# Designing a minibinder for a Burkholderia DUF86 domain-containing protein

Target sequence: MVVAKSRQELCAFIADSIHMIVHGHIQGYDFSSFKVDPRAQDAVIYRLAVIGETANLLLKTYPVEIGRVEGLKRLLLLSNGMRNILIHQHWNISLRIVRETVVRDLHHLASHIDKLEASNR

Starting minibinder: PPLSSPAFLRMLRRLLKEAIAEYRADNGRPTRPGDISDEEIARFMAEYPDYVLYHVTRFLTDDEVDALLEIIDDEQARFAPDQ

None of these binders was made or tested, so every structure and binding effect here is a prediction.

## Step 1: p.Tyr48His and p.Leu53Pro

With p.Tyr48His and p.Leu53Pro, the design scored far below the starting binder, which stayed the running best. Binder Tyr48 sat in a loop without a lasting target contact, while Leu53, in helix 3, rested against target Leu77. The variant could not be placed reliably on the target. Proline lacks the backbone NH that a helix needs, making it the likelier culprit, although the substitutions were not separated.

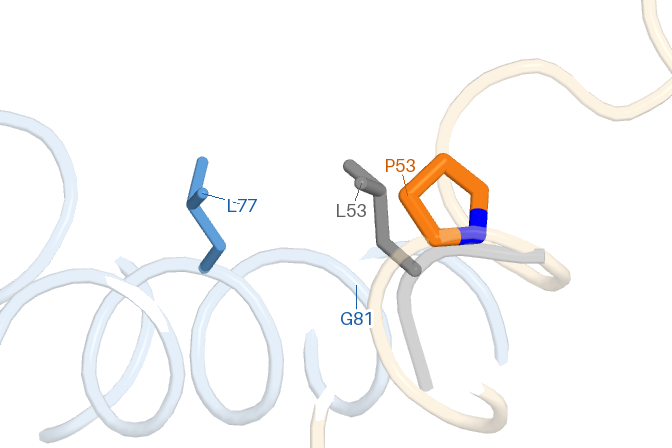
The p.Leu53Pro variant overlaid on the earlier pose near Leu77 and Gly81, with the old side chain gray, the new one orange and target residues blue. In every panel, a dashed line is a polar contact in that particular model; a bond that most other predictions lack is treated as absent in the text.

## Step 2: p.Arg58Phe and p.Asp62Gln

The pair p.Arg58Phe and p.Asp62Gln was predicted to impair binding severely and was dropped. Binder Arg58, in helix 3, had formed a salt bridge with target Asp105 and lain against Leu78. Asp62, in helix 4, had hydrogen-bonded to the target backbone at Gly71 and Arg74. No dependable complex emerged. Phenylalanine cannot form a salt bridge, and glutamine is longer than aspartate and uncharged, so either could have been responsible.

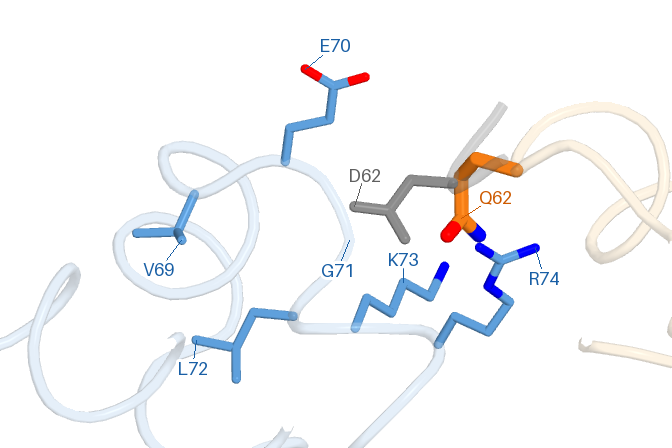
The p.Asp62Gln substitution beside target residues Val69 to Arg74.

## Step 3: p.Tyr23His and p.Val65Ala

Combining p.Tyr23His with p.Val65Ala came out ahead in the prediction, giving a new running best. Binder position 23, in helix 1, had no persistent target contact before or after. In helix 4, Ala65 leaned on target Arg74 as valine had. Nearby, binder Thr57 and Asp62 gained hydrogen bonds to the target backbone at Arg74 and Lys73, respectively, and Asp66 settled against Lys73. Alanine is small and suits helices, which may have allowed a closer fit, though its effect was not isolated.

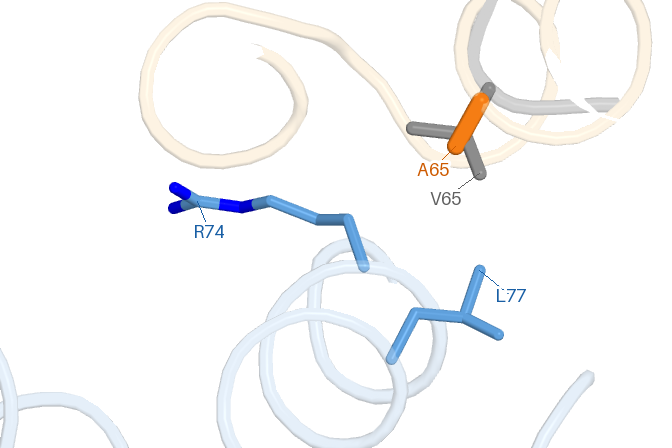
The p.Val65Ala substitution next to target Arg74 and Leu77.

## Step 4: p.Tyr48Asn and p.Leu53Val

Next came p.Tyr48Asn and p.Leu53Val, which together scored above the running best and were kept. Binder Leu53 had by now only grazed target Leu77 and Leu78, whereas Val53 sat against Leu77. Asn48, like the tyrosine, made no regular contact. Binder Tyr54 gained packing against target Gly81 and Thr101, and Arg58 against Asp105, while Asp50 lost its touch on Gly81. A compact hydrophobic side chain may have seated helix 3 better, but the loop substitution could also have contributed.

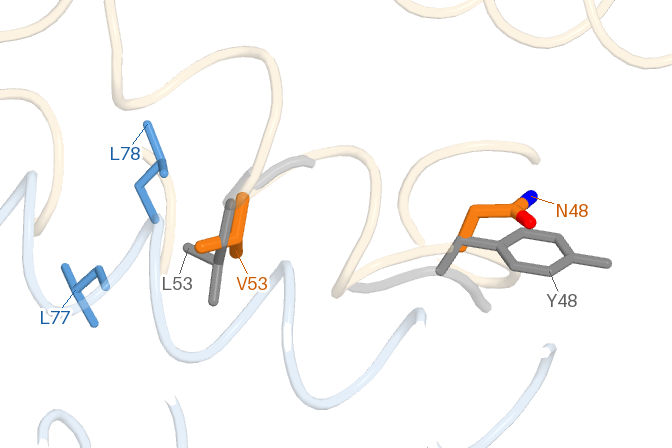
The p.Leu53Val and p.Tyr48Asn substitutions, with target Leu77 and Leu78.

## Step 5: p.Glu18Gln, p.Tyr54Ala and p.His55Thr

Together, p.Glu18Gln, p.Tyr54Ala and p.His55Thr were predicted to improve binding, and all were carried forward. Binder Tyr54, in helix 3, had spread across target Leu78, Gly81, Met82, Ile85, Ile97 and Thr101, hydrogen-bonding to Thr101 and the Ile97 backbone. Alanine kept only the contacts with Gly81 and Met82. Thr55 reached target Ile97, where histidine had made no stable contact, and position 18 in helix 1 stayed out of the interface.

Elsewhere, binder His23 and Asp26 gained hydrogen bonds to target Asn92 and Ser94, respectively, while Arg58 left Leu78. Removing the bulky ring perhaps let helix 1 engage more fully. No single substitution could be credited, but a well-connected residue had proved replaceable.

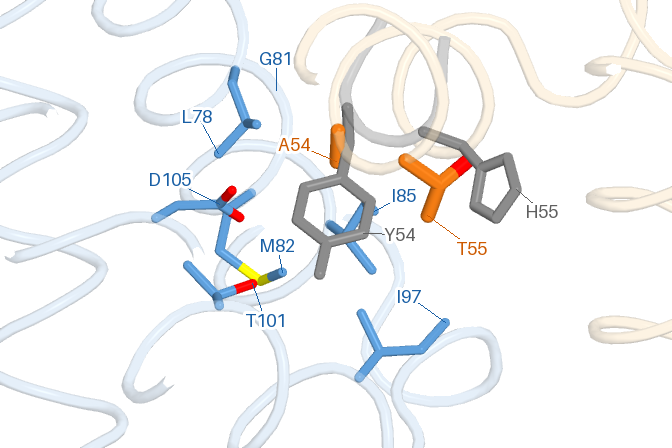
The p.Tyr54Ala and p.His55Thr substitutions, with target residues including Gly81, Met82, Ile85 and Ile97.

## Step 6: p.Arg58Trp and p.Asp62Asn

A variant carrying p.Arg58Trp and p.Asp62Asn fell far behind in the prediction and was set aside. Binder Arg58 had paired with target Asp105, and Asp62 had bonded to the backbone of Gly71, Lys73 and Arg74. The new binding position was uncertain. Both substitutions removed a charge that lay near a like charge, target Arg104 and Glu70 respectively, but any relief was apparently outweighed. Tryptophan cannot supply the salt bridge, and asparagine accepts hydrogen bonds less strongly than aspartate.

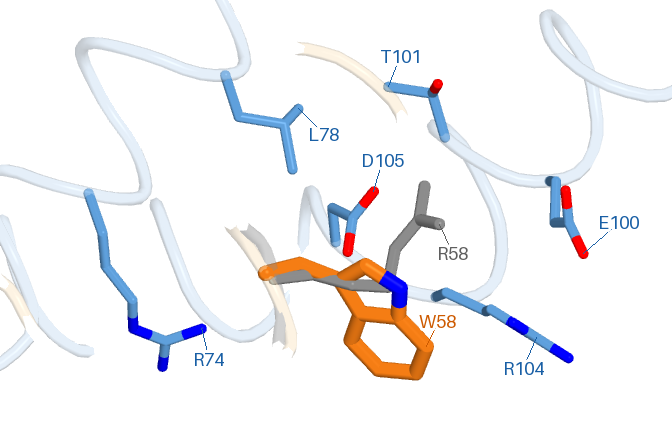
The p.Arg58Trp variant overlaid on the earlier pose near target Leu78, Arg104 and Asp105.

## Step 7: p.Asp26Ser, p.Thr57Val and p.Asp62Gly

The combination of p.Asp26Ser, p.Thr57Val and p.Asp62Gly scored far below the running best and was not kept. Binder Asp26 had held a salt bridge to target Arg96 and a hydrogen bond to Ser94, while Thr57, in helix 3, now only brushed Arg74 and Leu78. No trustworthy arrangement was found. Serine removed the charge at 26 and glycine the entire side chain at 62, plausibly weakening separate anchors at once.

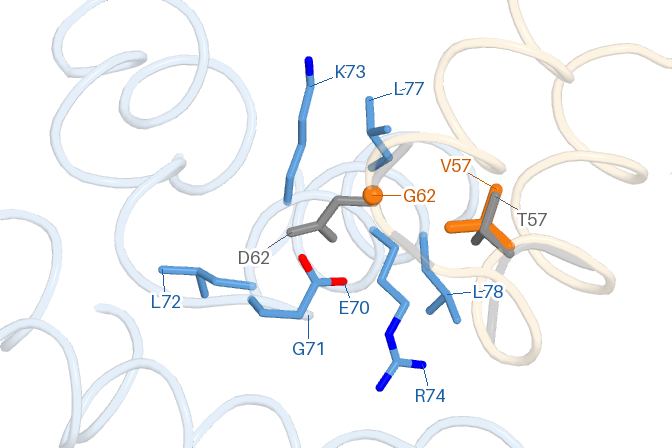
The p.Asp62Gly and p.Thr57Val substitutions overlaid on the earlier pose near target Gly71, Lys73, Arg74 and Leu78.

## Step 8: p.Tyr51His and p.Asp62Asn

Predicted binding was greatly impaired by p.Tyr51His with p.Asp62Asn, leaving the running best unchanged. Binder Tyr51, in helix 3, had covered target Ile85 and Ile97, a greasy surface less suited to the smaller, more polar histidine. The variant had no well-defined position on the target. The recurrence of Asn62 suggested that matching aspartate's shape was not enough for the backbone bonds, though it again had a partner substitution.

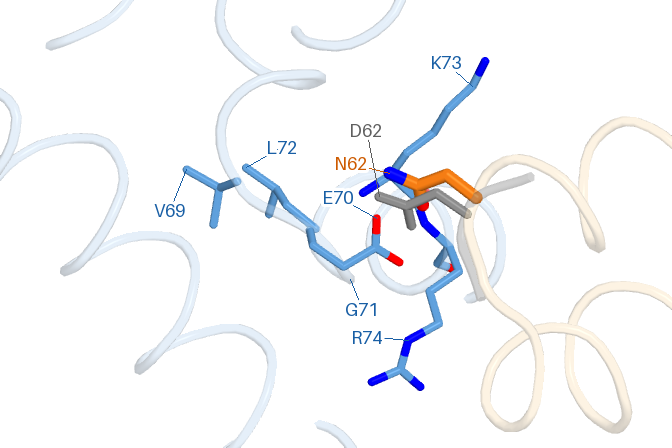
The p.Asp62Asn variant overlaid on the earlier pose beside target Val69 to Arg74.

## Step 9: p.Phe59Tyr and p.Leu60Met

With p.Phe59Tyr and p.Leu60Met, the design came out far behind in the prediction and was discarded. Binder position 59, in helix 3, skimmed target Arg104 with either ring, and loop position 60 kept its backbone hydrogen bond to Arg74. Farther away, hydrogen bonds that the running best had acquired, from binder Asn48 to target Asn92 and from Asp50 to Gln89, disappeared. Arg58 also moved away from Arg104. The local contacts did not explain so large a drop.

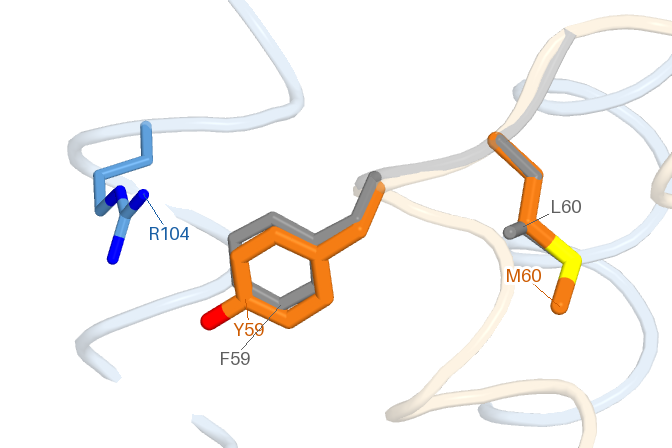
The p.Leu60Met and p.Phe59Tyr substitutions, with target Arg104.

## Step 10: p.Glu22Lys, p.Asp26Met and p.Leu60Pro

Introducing p.Glu22Lys, p.Asp26Met and p.Leu60Pro put the score far below that of the running best, which stood. Binder Glu22 and Asp26, a turn apart in helix 1, had both formed salt bridges with target Arg96. No convincing complex was predicted. Lysine would be expected to repel that arginine, and methionine offers it no charge. Proline may also have distorted the loop where Leu60's backbone met target Arg74.

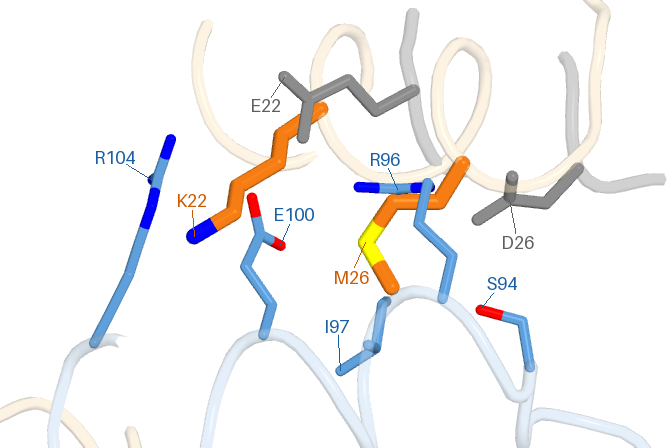
The p.Asp26Met and p.Glu22Lys substitutions overlaid on the earlier pose near target Ser94 and Arg96.

## Step 11: p.Tyr51Met and p.Asp66Glu

The substitutions p.Tyr51Met and p.Asp66Glu were predicted to impair binding sharply, and neither was retained. Binder Tyr51 had lain on target Ile85 and Ile97, and Asp66 had formed a salt bridge with Lys73. The variant's placement was unresolved. Since methionine is hydrophobic and glutamate keeps the negative charge, shape may have mattered: a flat ring at 51, a short reach at 66, or both.

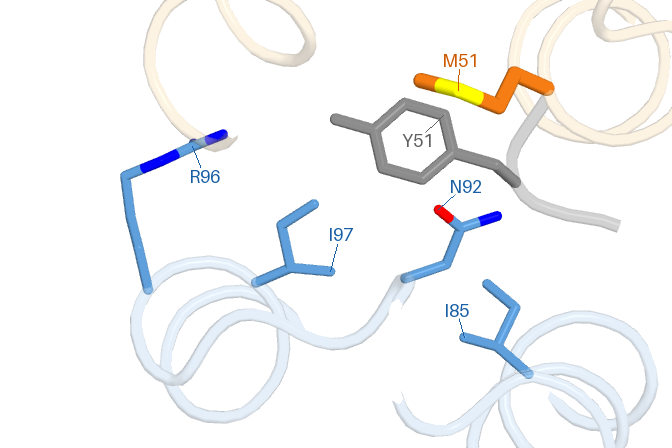
The p.Tyr51Met variant overlaid on the earlier pose near target Ile85, Asn92 and Ile97.

## Step 12: p.Glu22Leu and p.Asp26Phe

Pairing p.Glu22Leu with p.Asp26Phe scored far below the running best, so the pair was dropped. The binder's acids had engaged target Arg96, with Asp26 also bonding to Ser94, and their replacements yielded no reliable model of the complex. Large hydrophobic side chains can provide neither interaction and probably fitted this polar patch poorly.

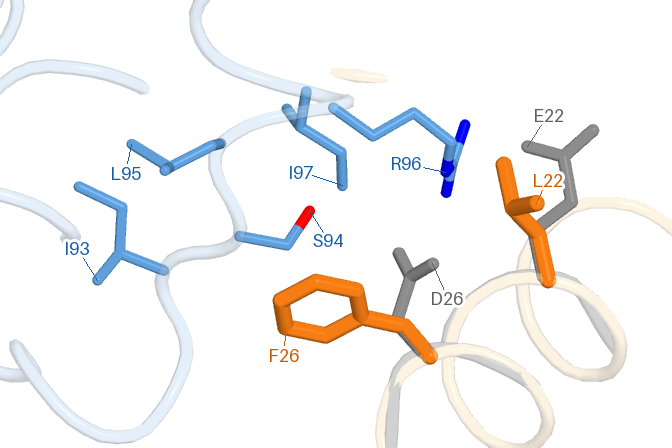
The p.Asp26Phe and p.Glu22Leu substitutions overlaid on the earlier pose beside target Ile93 to Ile97.

## Step 13: p.Glu22Ala and p.Asp26Ala

The design with p.Glu22Ala and p.Asp26Ala came out behind in the prediction and did not replace the running best. The salt bridges to target Arg96 vanished: binder Ala22 had no sustained contact, and Ala26 only just reached Ser94. Binder Asp50 also lost its contacts with target Gly81 and Gln89. The loss was milder than with leucine and phenylalanine, suggesting that removing the acids carried one cost and adding bulk another.

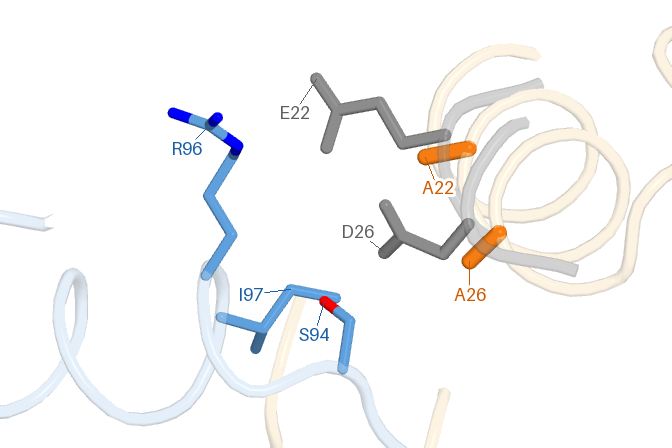
The p.Asp26Ala and p.Glu22Ala substitutions, with target Ser94, Arg96 and Ile97.

## Step 14: p.Asp26Asn and p.Asp66His

A large impairment of binding was predicted for p.Asp26Asn with p.Asp66His, and the running best remained. Binder Asp26 and Asp66 had paired with target Arg96 and Lys73, respectively. Without them, the binder could not be positioned with confidence. Both replacements can form hydrogen bonds but lack a negative charge, so losing salt bridges on opposite sides of the interface was a plausible cause.

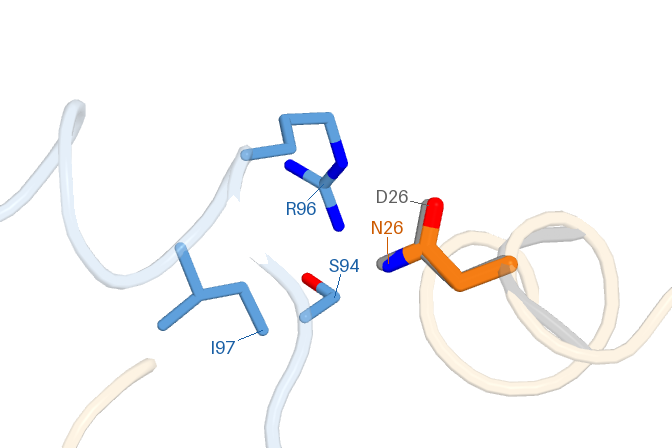
The p.Asp26Asn variant overlaid on the earlier pose near target Ser94, Arg96 and Ile97.

## Step 15: p.Asp26Thr and p.Val53Tyr

The variant with p.Asp26Thr and p.Val53Tyr scored far below the running best and was set aside. No credible binding arrangement emerged. Threonine could not reproduce binder Asp26's salt bridge to target Arg96, and tyrosine may have been too large where Val53 had met Leu77. That would fit the earlier gain with valine, though neither substitution was tried alone.

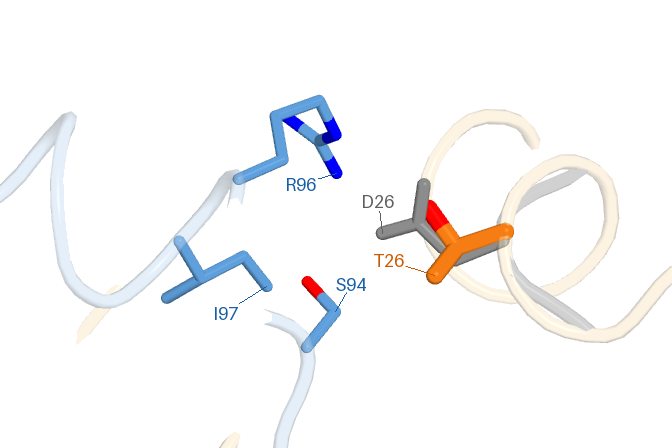
The p.Asp26Thr variant overlaid on the earlier pose near target Ser94, Arg96 and Ile97.

## Step 16: p.Asp50Glu and p.Asp62Ala

Together, p.Asp50Glu and p.Asp62Ala came out far behind in the prediction and were not adopted. Binder Asp50, in helix 3, had nestled against target Gly81, Asn84 and Ile85, hydrogen-bonding to Asn84 and Gln89. The complex was again poorly defined. Glutamate's extra length may have spoiled that fit, while alanine could not make Asp62's side-chain bonds to the target backbone.

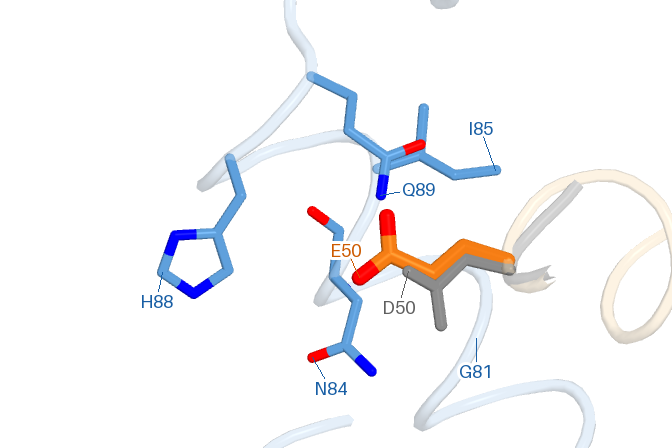
The p.Asp50Glu variant overlaid on the earlier pose near target Gly81, Asn84, Ile85 and Gln89.

## The resulting design

The best design came from step 5 and carried p.Glu18Gln, p.Tyr23His, p.Tyr48Asn, p.Leu53Val, p.Tyr54Ala, p.His55Thr and p.Val65Ala. It scored far above the starting binder, with a confidently predicted interface.

Final sequence: PPLSSPAFLRMLRRLLKQAIAEHRADNGRPTRPGDISDEEIARFMAENPDYVVATVTRFLTDDEADALLEIIDDEQARFAPDQ

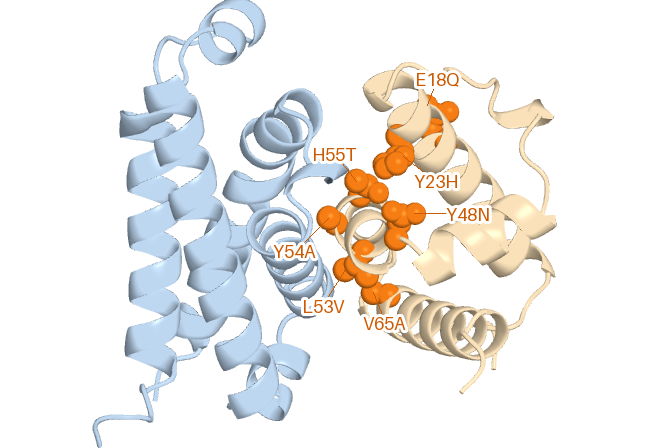
The final complex, with the target pale blue, the binder pale orange and side chains that differ from the start as orange spheres.

## What this target wants from a binder

The predictions favored compact side chains at the center: binder Val53 against target Leu77, Ala54 against Gly81 and Met82, Thr55 against Ile97, and Ala65 against Arg74. Beside them, they favored keeping Tyr51's ring over Ile85 and Ile97.

Around that center, they favored complementary charges, with binder Glu22 and Asp26 facing target Arg96, Arg58 facing Asp105, and Asp66 facing Lys73. Short acids suited the hydrogen-bonding sites, with Asp62 at the backbone of Gly71, Lys73 and Arg74, and Asp50 at Asn84 and Gln89. Polar His23 and Asn48 both reached target Asn92.

The predictions argued against replacing binder Asp62 or Asp26, putting hydrophobic bulk opposite target Arg96, exchanging Arg58 for an aromatic residue, or placing proline or tyrosine at 53. Even conservative changes at 59 and 60 fared badly as a pair. Because every step combined substitutions, these preferences are inferences, best supported where several different replacements pointed the same way.